User: The one aromatic side chain in this patch of the target is a tyrosine on a loop. The target is a YhcH/YjgK/YiaL family protein, and I want to learn what makes a small helical binder better against it. Here are the two sequences.

Target: MILDTLSNASRYYSLHPSFEKAFAFILSNNLDDMKDGKYEIDGDGLIAAVFEKEAKTQAESNQKFECHDKHIDIQVCIKGKESIGWKPREKCTEIKGDYNPEKDVSFYVDYPEMYFGMEPGQFAILYPEDVHSPMIGEGSIKKMVVKVKI
Starting binder: GMTEEQREELQQLLQRLQRQARRYERLQELYFRKLEKLEQQGGKPGAQEDNLIQMLEEIEEELEASQEKMEEIIFEIQEIIEEAA

Modelled complex:
């Protein structure tokens, strides 16, 4: 997983063909003023979701300890302060239910090994190997999640 | 009497207290659901049972922390009321 500030985004452009276009979209928008919804950046290969919702407790978020098989996440903090639980997928012991191909999500019974924080102007890149529990905090959190098809 | 600034501060504290109370209630509901699931395991040792026990311990810690936050907010409210008296 990667955690950095948007000012350093260009360091990561070479890691995937779509990353430069994804970060260009993120950096070219007034994120504070973006309306909730989905934004097609490049067809089905690059889609952003913007939303603002009340934060969950740690225990609540950990009920859906998730990862994705077909997409890389670029998660951007726009407003508020988010904590995200994390664990390497290879260390997880038990899948909860079946892989959902419509949502591209698997859940694990395991719990996070560590938690990291994101503030406005920070981003994380989460690969299929990065199991995570997002939206932990207090108050409202506004964020963008860019789904980069593998 | 209460100043406009004190009235605004009190309103914010009451809103925070209400949000914290709802958070506490959600944690209690989650706790009982996990406790019921643990009882359905019938005391079978394993990774699933260990995860449920750890989740219950985590929720208990969050319940305690939420109660402490509510007590702090109540204390701040009491201070404003005493100052305005």
């Amino acid at each position: 997983m990667i955690l950095d500030t948007l000012s350093n985004a260009s360091r990561y452009y070479s890691l995937h063909p779509s990353f430069e276009k994804a970060f260009a979209f993120i950096l070219s928008n007034n994120l504070d003023d973006m309306k909730d919804g989905k934004y097609e950046i490049d067809g089905d290969g690059l889609i952003a979701a913007v939303f603002e919702k009340e934060a969950k407790t740690q225990a609540e978020s950990n009920q859906k300890f998730e990862c994705h098989d077909k997409h890389i996440d670029i998660q951007v903090c726009i407003k508020g302060k988010e904590s995200i639980g994390w664990k390497p997928r290879e260390k997880c012991t038990e899948i909860k239910g079946d892989y959902n191909p419509e949502k591209d999500v698997s859940f694990y019974v395991d719990y996070p090994e560590m938690y990291f924080g994101m503030e406005p102007g920070q981003f994380a890149i989460l690969y299929p190997e990065d199991v995570h529990s997002p939206m932990i905090g207090e108050g409202s959190i506004k964020k963008m999640v860019v789904k980069v098809k593998i | 009497g209460m100043t406009e600034e004190q009235r605004e501060e009190l309103q914010q504290l009451l809103q925070r207290l209400q949000r914290q109370a709802r958070r506490y209630e959600r944690l209690q509901e989650l706790y009982f659901r996990k406790l019921e699931k643990l009882e359905q395991q019938g005391g079978k040792p394993g990774a699933q049972e260990d995860n449920l026990i750890q989740m219950l311990e985590e929720i208990e810690e969050e319940l305690e922390a939420s109660q402490e936050k509510m007590e702090e907010i109540i204390f701040e409210i009491q201070e404003i009321i005493e100052e305005a008296a």

What surrounds that tyrosine?

Expert: It is Tyr111, and it follows Val109 and Asp110 on the loop. Nearby lie a helix with Gln58, Ala59, Glu60 and Gln63, and loops carrying Thr57, Glu94, Lys96 and Glu138. The starting binder lays two helices here. On helix 1, Arg23, Arg26, Leu27, Leu30 and Lys34 face the target; on helix 2, Asn51, Gln54, Glu58, Ile59, Glu62 and Lys69 do. Every structure and outcome we discuss is a model's computation, not a measurement, so real binding remains unknown.

User: Take a candidate with Leu30 to Glu and Glu58 to Asp. In the starting binder, Leu30 lies against the target's Ala59, Glu60 and Gln63, while Glu58 hydrogen-bonds to Gln58. What happens?

Expert: The pair is expected to reduce affinity, so the starting binder remains the current lead. The model gives no trustworthy placement for the new side chains. A likely factor is charge: Glu30 would bring a negative group towards the target's Glu60. The two replacements can't be separated.

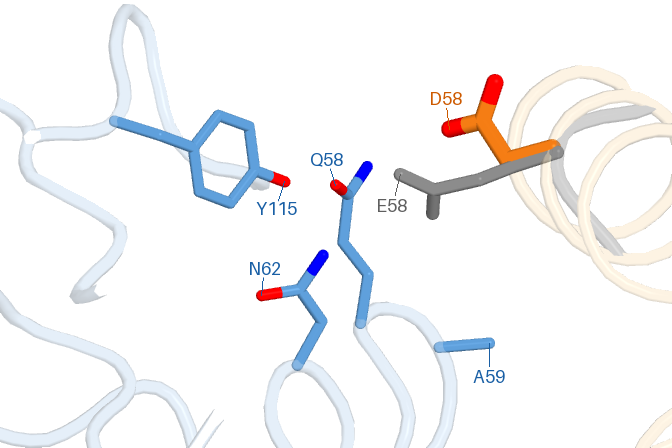
Close-up of Glu58 to Asp laid onto the earlier design's pose, old side chain gray, new one orange and target residues, including Gln58 and Ala59, blue. Each close-up shows one of several predicted models, with close polar atoms joined by dashes; some don't hold up in repeat predictions, and the text doesn't count them.

User: Next, Arg26 to Lys, Leu30 to Gly, Gln54 to Glu and Lys69 to Tyr, all together. Arg26 forms a salt bridge with the target's Glu60, Leu30 has the contacts you just heard, Gln54 touches Tyr111, and Lys69 pairs with Glu138.

Expert: Here too affinity is expected to drop, and the lead is unchanged. The new contacts can't be read with confidence. Gly30 has no side chain to cover the surface, and Tyr69 can't keep a salt bridge with Glu138, so either may contribute, but nothing isolates a culprit.

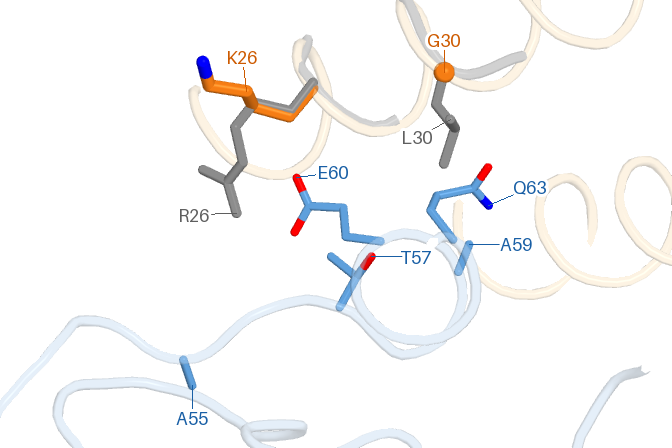
Close-up of Arg26 to Lys and Leu30 to Gly laid onto the earlier design's pose, with target residues including Thr57, Ala59, Glu60 and Gln63.

User: What about Gln48 to Lys with Glu62 to Tyr? Gln48 only grazes the target's Glu94. Glu62 hydrogen-bonds to the backbone of Gln58 and Ala59 and rests against Gln58.

Expert: This candidate is expected to reduce affinity as well, and it is set aside. Its pose is too uncertain to list contacts. Tyrosine is much bulkier than glutamate and lacks its charge, which may cost the backbone hydrogen bonds at position 62, though Lys48 came along too.

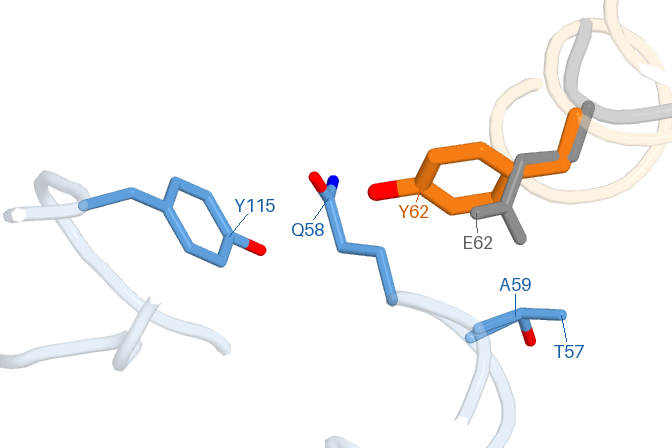
Close-up of Glu62 to Tyr laid onto the earlier design's pose, with target residues including Thr57, Gln58 and Ala59.

User: Now a single replacement, Gln54 to Arg. Gln54 sits on helix 2 against Tyr111.

Expert: That one is expected to enhance affinity, and Arg54 becomes part of the current lead. Arg54 still lies against Tyr111, and elsewhere Glu62 picks up a hydrogen bond to the target's Thr57. Arginine's longer side chain may cover the tyrosine ring better, but the contact lists look too alike to prove it.

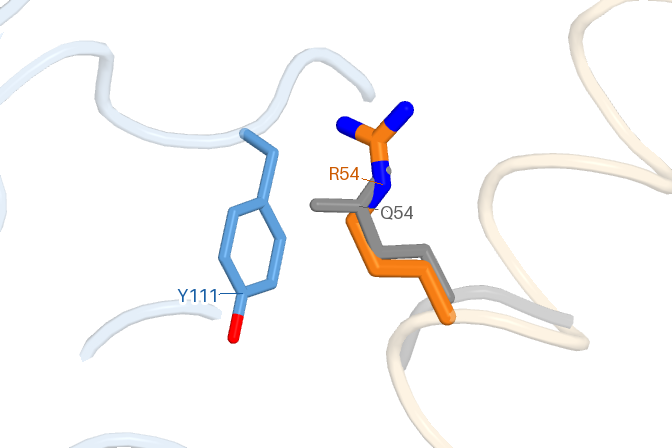
Close-up of Gln54 to Arg beside the target's Tyr111.

User: With Arg54 in place, try Leu30 to Val plus Glu62 to Gly. Leu30 still covers Ala59, Glu60 and Gln63; Glu62 now bonds to Thr57 as well as to the backbone of Gln58 and Ala59.

Expert: A large loss is predicted: the pair is expected to reduce affinity strongly, and the Arg54 design stays in front. No reliable contacts come with it. Gly62 has no side chain with which to make those hydrogen bonds, and Val30 is smaller than leucine. Both could matter, and their shares are unknown.

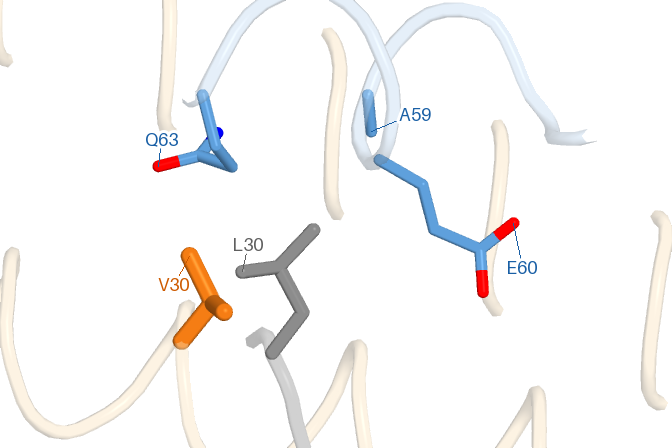
Close-up of Leu30 to Val, with the target's Ala59, Glu60 and Gln63.

User: And Arg26 to Asn, alone? Arg26 holds its salt bridge to Glu60.

Expert: Affinity is expected to be reduced, plainly though not drastically. Since nothing else changes, the loss belongs to this position. The new pose is unclear, but asparagine is short and uncharged, so it can't form a salt bridge with Glu60, which probably explains the result. Arg26 stays.

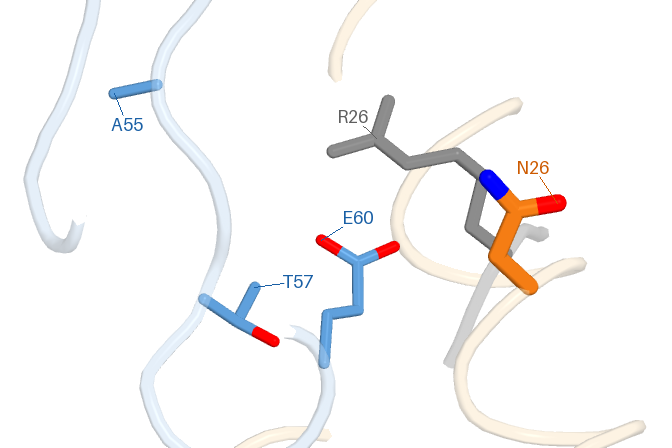
Close-up of Arg26 to Asn, with the target's Ala55, Thr57 and Glu60.

User: Then Glu25 to Val and Asn51 to Trp. Glu25, on helix 1, has no steady contact with the target. Asn51, on helix 2, only brushes Val109 and Asp110.

Expert: This candidate is expected to enhance affinity by a wide margin, and both replacements are carried forward. Trp51 lies against the target's Gln63, Val109 and Tyr111, whereas Val25 still touches nothing steadily. Arg23 also gains a salt bridge with Glu138, although Glu58 loses contacts with Gln58 and Tyr111, and Ile59 loses Ala59. The broad aromatic surface of tryptophan is the likeliest source of the gain, but the pair was not split.

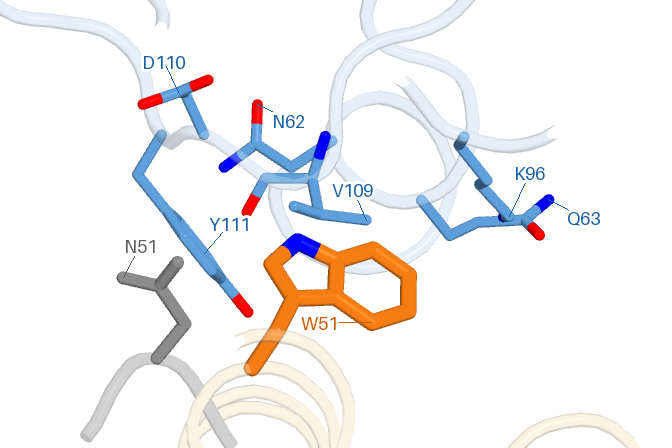
Close-up of Asn51 to Trp, with target residues including Gln63, Lys96, Val109, Asp110 and Tyr111.

User: From this new lead, consider Arg19 to Gln with Glu62 to Ile. Arg19 rests against the target's Glu54. Glu62 bonds to Thr57 and to the backbone of Gln58 and Ala59, and touches Ala59.

Expert: The prediction is a steep fall: affinity is expected to be much reduced, and the Trp51 design remains the lead. The model doesn't settle on a pose. Isoleucine can't form side-chain hydrogen bonds, so the polar network at position 62 is probably lost, with the effect of Gln19 unresolved.

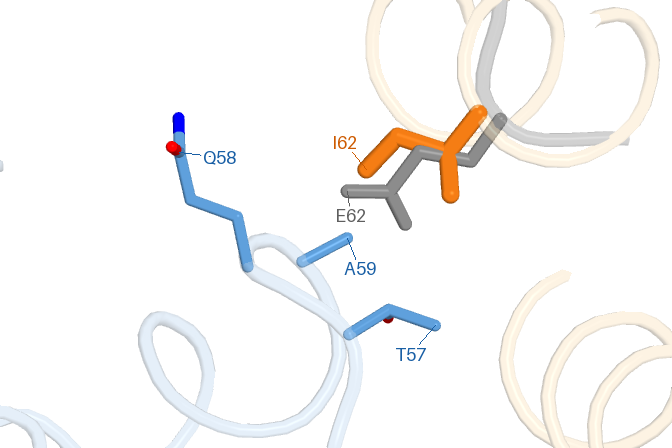
Close-up of Glu62 to Ile laid onto the earlier design's pose, with the target's Thr57, Gln58 and Ala59.

User: How about Arg23 to Glu and Leu30 to Arg? Arg23 touches Thr57, hydrogen-bonds to the backbone of Gly137 and pairs with Glu138. Leu30 lies against Glu60 and Gln63.

Expert: Together they are expected to reduce affinity greatly, and neither is kept. The placement is again unreliable. Glu23 would put a negative charge where the arginine had paired with the target's Glu138, so repulsion is a reasonable suspicion. Whether Arg30 hurts in its own right can't be told.

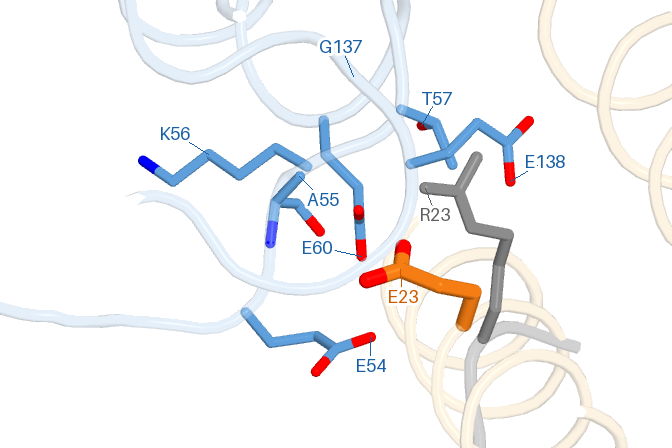
Close-up of Arg23 to Glu laid onto the earlier design's pose, with target residues including Glu54, Thr57, Gly137 and Glu138.

User: Move to helix 2: Ala47 to Lys and Gln48 to Leu. Ala47 sits against the target's Glu94, and Gln48 just skims Val109.

Expert: This pair is expected to enhance affinity, so Lys47 and Leu48 join the current lead. Lys47 forms a salt bridge with Asp110, hydrogen-bonds to Thr93 and touches Val109, while Leu48 settles against Val109. A positive charge near Asp110 and a greasy side chain near valine both make chemical sense, but the credit is shared.

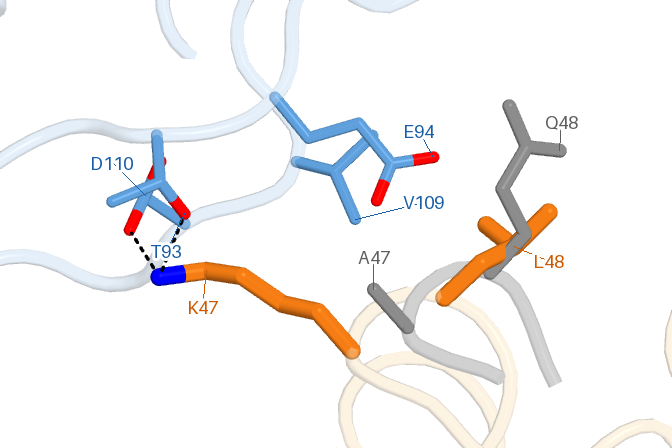
Close-up of Ala47 to Lys and Gln48 to Leu, with the target's Thr93, Glu94, Val109 and Asp110.

User: Glu62 to Met, by itself? Glu62 still has its hydrogen bonds to Thr57 and to the backbone of Gln58 and Ala59, plus contact with Ala59.

Expert: Affinity is expected to be reduced severely, and this time the blame falls on one residue. There is no dependable pose for Met62. Methionine has a length similar to glutamate's but no charge and little hydrogen-bonding ability, which suggests that the polar group matters here. Glu62 is retained.

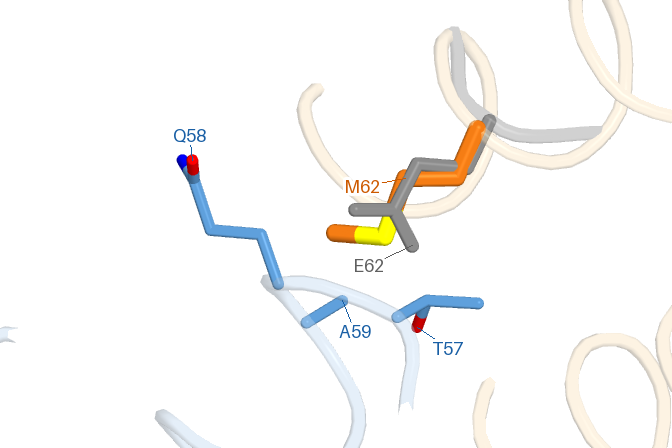
Close-up of Glu62 to Met laid onto the earlier design's pose, with the target's Thr57, Gln58 and Ala59.

User: A broader candidate: Arg23 to Ile, Arg54 to Met, Glu58 to Gln and Ile59 to Phe. Arg23 touches Thr57, bonds to Gly137's backbone and pairs with Glu138; Arg54 lies against Tyr111; Glu58 hydrogen-bonds to Gln58 and touches Ala59; Ile59 grazes Ala59.

Expert: This set is expected to reduce affinity by a large amount, leaving the lead as it was. Contacts can't be assigned. Ile23 can't form a salt bridge with Glu138, which may be part of the problem, but four simultaneous replacements don't reveal which matters most.

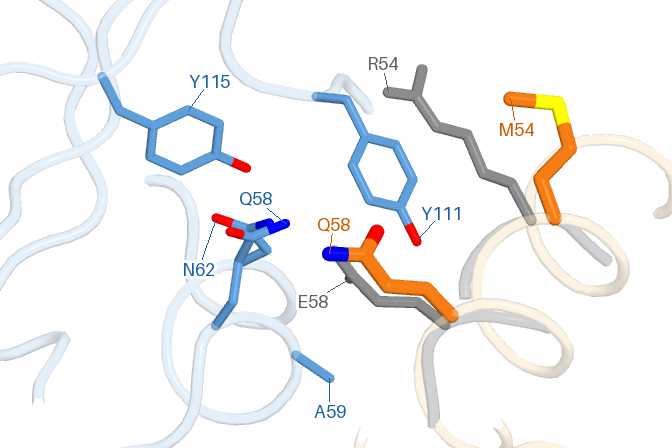
Close-up of Arg54 to Met and Glu58 to Gln laid onto the earlier design's pose, with target residues including Gln58, Ala59 and Tyr111.

User: Now both ends of helix 1's contact face: Arg19 to Phe and Lys34 to Asn. Arg19 has only a faint contact with Glu54. Lys34 hydrogen-bonds to Gln63 but sits near the target's Lys96, a like charge.

Expert: These are expected to enhance affinity, and both go into the current lead. Phe19 lies against Glu54, Glu138 and Gly139. Asn34 keeps the hydrogen bond to Gln63 without a positive charge of its own, though Lys37 now comes near Lys96. Arg22 and Arg26 also gain salt bridges with Glu54. Added contact from the larger, aromatic Phe19 may help, but its share can't be separated from Asn34's.

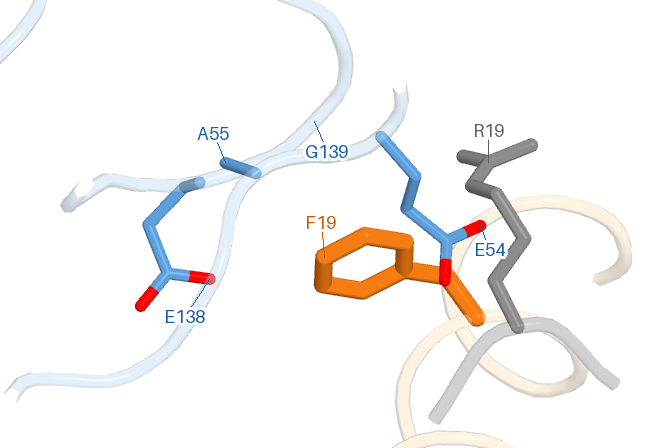
Close-up of Arg19 to Phe, with the target's Glu54, Ala55, Glu138 and Gly139.

User: Next come Glu29 to Lys, Asp50 to Ala, Met55 to Gln and Glu58 to Leu. Glu29 and Asp50 have no steady target contact. Met55 touches Ala59, Asn62, Gln63 and Tyr111, and its backbone hydrogen-bonds to Tyr111. Glu58 bonds to Gln58 and touches Ala59.

Expert: The combination is expected to enhance affinity, and all of it is carried forward. Gln55 adds side-chain hydrogen bonds to Tyr111 and to Ala59's backbone while its own backbone bond to Tyr111 persists. Leu58 gives up its predecessor's hydrogen bond but lies against Gln58 and Ala59. Lys29 and Ala50 remain without steady contact. Gln55's polar side chain is a plausible contributor, not a proven one.

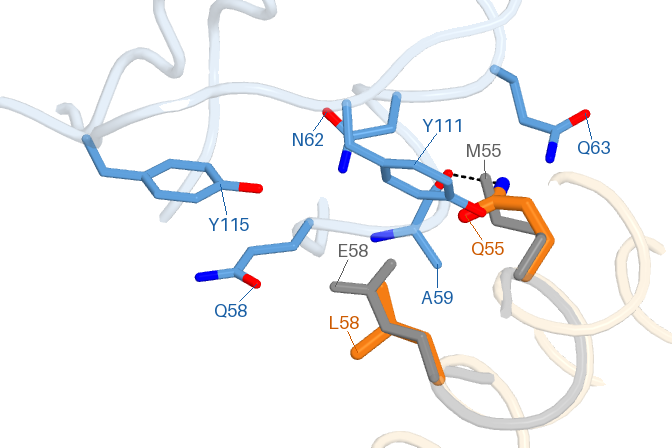
Close-up of Met55 to Gln and Glu58 to Leu, with target residues including Gln58, Ala59, Gln63 and Tyr111.

User: On that lead, Leu27 to Tyr and Glu62 to Asp? Leu27 rests against Thr57 and Glu60. Glu62 bonds to Thr57 and to the backbone of Gln58 and Ala59. Asp keeps the charge, at least.

Expert: It does, yet affinity is expected to be much reduced. Asp62 keeps its hydrogen bond to Thr57 but loses those to the backbone of Gln58 and Ala59, probably because aspartate is shorter. Tyr27 touches the same residues as leucine did. Farther off, Phe19 loses Glu138 and Gly139, and Arg22 loses its salt bridge with Glu54. The pair is dropped, its two effects unseparated.

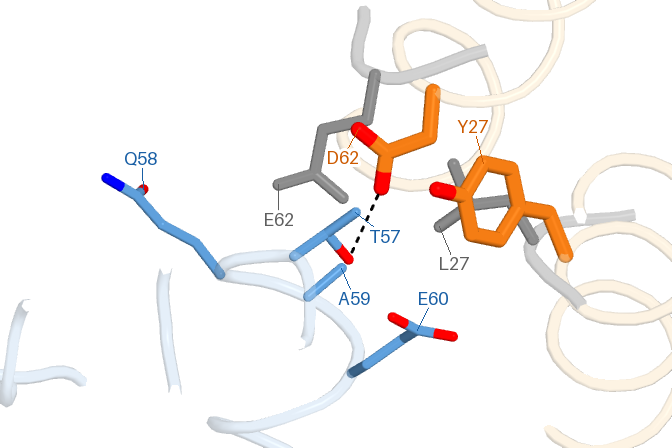
Close-up of Leu27 to Tyr and Glu62 to Asp, with the target's Thr57, Gln58, Ala59 and Glu60.

User: Glu62 to Ala alone, then, with the same glutamate contacts at stake.

Expert: This replacement is expected to reduce affinity, clearly but less drastically than methionine did. Ala62 still touches Thr57, but the hydrogen bonds to Thr57 and to the backbone of Gln58 and Ala59 are gone, as alanine's side chain can't make them. Leu58 also shifts from Gln58 and Ala59 to Tyr111. Glu62 stays in the lead.

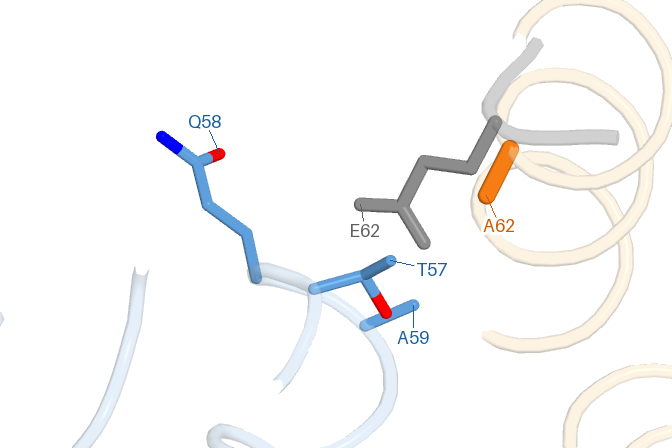
Close-up of Glu62 to Ala, with the target's Thr57, Gln58 and Ala59.

User: What of Phe19 to Ala, Lys47 to Arg, Leu58 to Phe and Glu62 to Met? Phe19 touches Glu54, Glu138 and Gly139; Lys47 bonds to Thr93 and pairs with Asp110; Leu58 lies against Gln58 and Ala59; Glu62 has its usual hydrogen bonds.

Expert: A large drop again: the set is expected to reduce affinity, and none of it is kept. Ala19 has no steady contact, and Met62 touches Thr57, Gln58 and Ala59 without the hydrogen bonds. Arg47 keeps the salt bridge with Asp110, and Phe58 keeps leucine's contacts. Arg23 also loses its salt bridge with Glu138. Met62 was harmful alone in an earlier lead, so it probably contributes here, but the other shares are unknown.

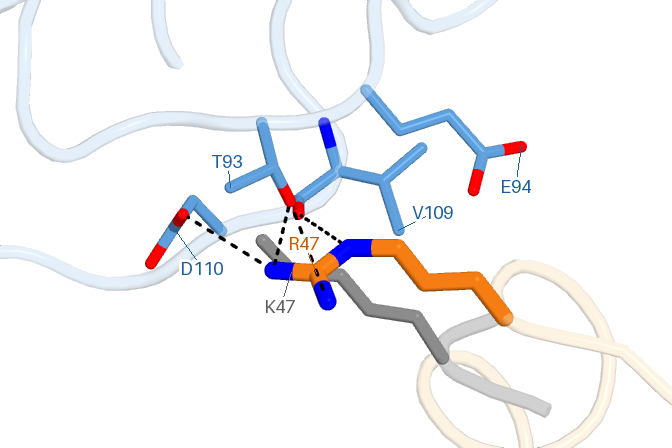
Close-up of Lys47 to Arg, with the target's Thr93, Glu94, Val109 and Asp110.

User: And Phe19 to Arg, Gln20 to Leu, Asn34 to Pro and Lys47 to Ala? Gln20 hydrogen-bonds to Glu138 and Asn34 to Gln63; Phe19 and Lys47 have the contacts I just listed.

Expert: This candidate is expected to reduce affinity sharply, so the lead stands. Arg19 touches only Gly139, Leu20 has no steady contact, Pro34 scarcely meets Gln63, and Ala47 keeps Glu94 alone. The lost hydrogen bonds and the lost salt bridge to Asp110 fit the fall, since leucine and alanine side chains can't replace them. No single replacement can be held responsible.

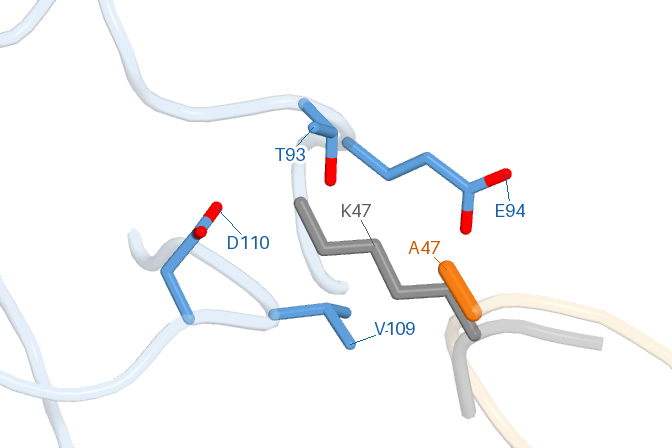
Close-up of Lys47 to Ala, with the target's Thr93, Glu94, Val109 and Asp110.

User: So which design is best overall, and what does this target want from a binder?

Expert: The best is the lead that already carried Lys29, Ala50, Gln55 and Leu58, along with Phe19, Val25, Asn34, Lys47, Leu48, Trp51 and Arg54. It is predicted to bind far better than the starting binder.

Best design: GMTEEQREELQQLLQRLQFQARRYVRLQKLYFRNLEKLEQQGGKPGKLEAWLIRQLELIEEELEASQEKMEEIIFEIQEIIEEAA

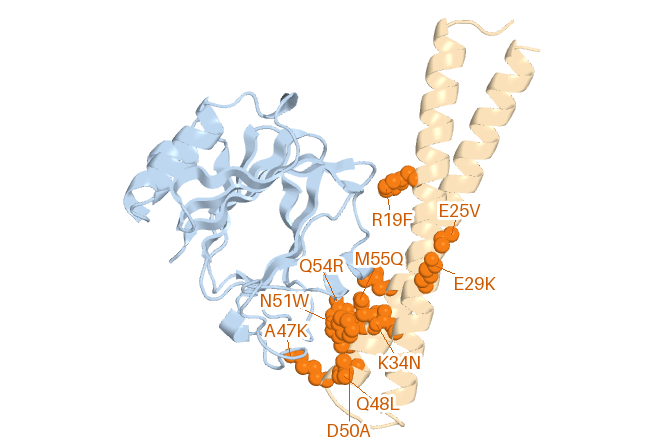
The whole final complex, target pale blue and binder pale orange, with side chains that differ from the start shown as orange spheres.

User: Which positions matter most, and what should I avoid?

Expert: The predictions favor Glu62 most clearly. Alanine and methionine each hurt there alone, and every other replacement tried came in a losing candidate. It wants an acidic side chain long enough to reach Thr57 and the backbone of Gln58 and Ala59; aspartate, tested only with Tyr27, did not do the job.

On helix 1, the predictions favor positive charge facing the target's acids: Arg26 near Glu54 and Glu60, supported by the asparagine test, and Arg23 near Glu138, supported only by mixed candidates. Leu30 should probably stay a leucine, and position 19 seems to suit phenylalanine, though neither was tested alone.

On helix 2, a broad aromatic at position 51 suits the surface around Val109 and Tyr111, and arginine at 54 suits Tyr111, the latter shown by a lone replacement. Lys47 for Asp110, Leu48 for Val109, Gln55 for Tyr111 and Ala59's backbone, and Leu58 for Gln58 and Ala59 are favored more tentatively, because they arrived in groups.

Avoid trading Glu62's hydrogen bonds for greasy contact, removing the arginine that meets Glu60, or placing negative charge beside the target's glutamates. And don't trust a contact list alone: Arg47 and Phe58 kept most of their contacts within a candidate that was still predicted to be much weaker.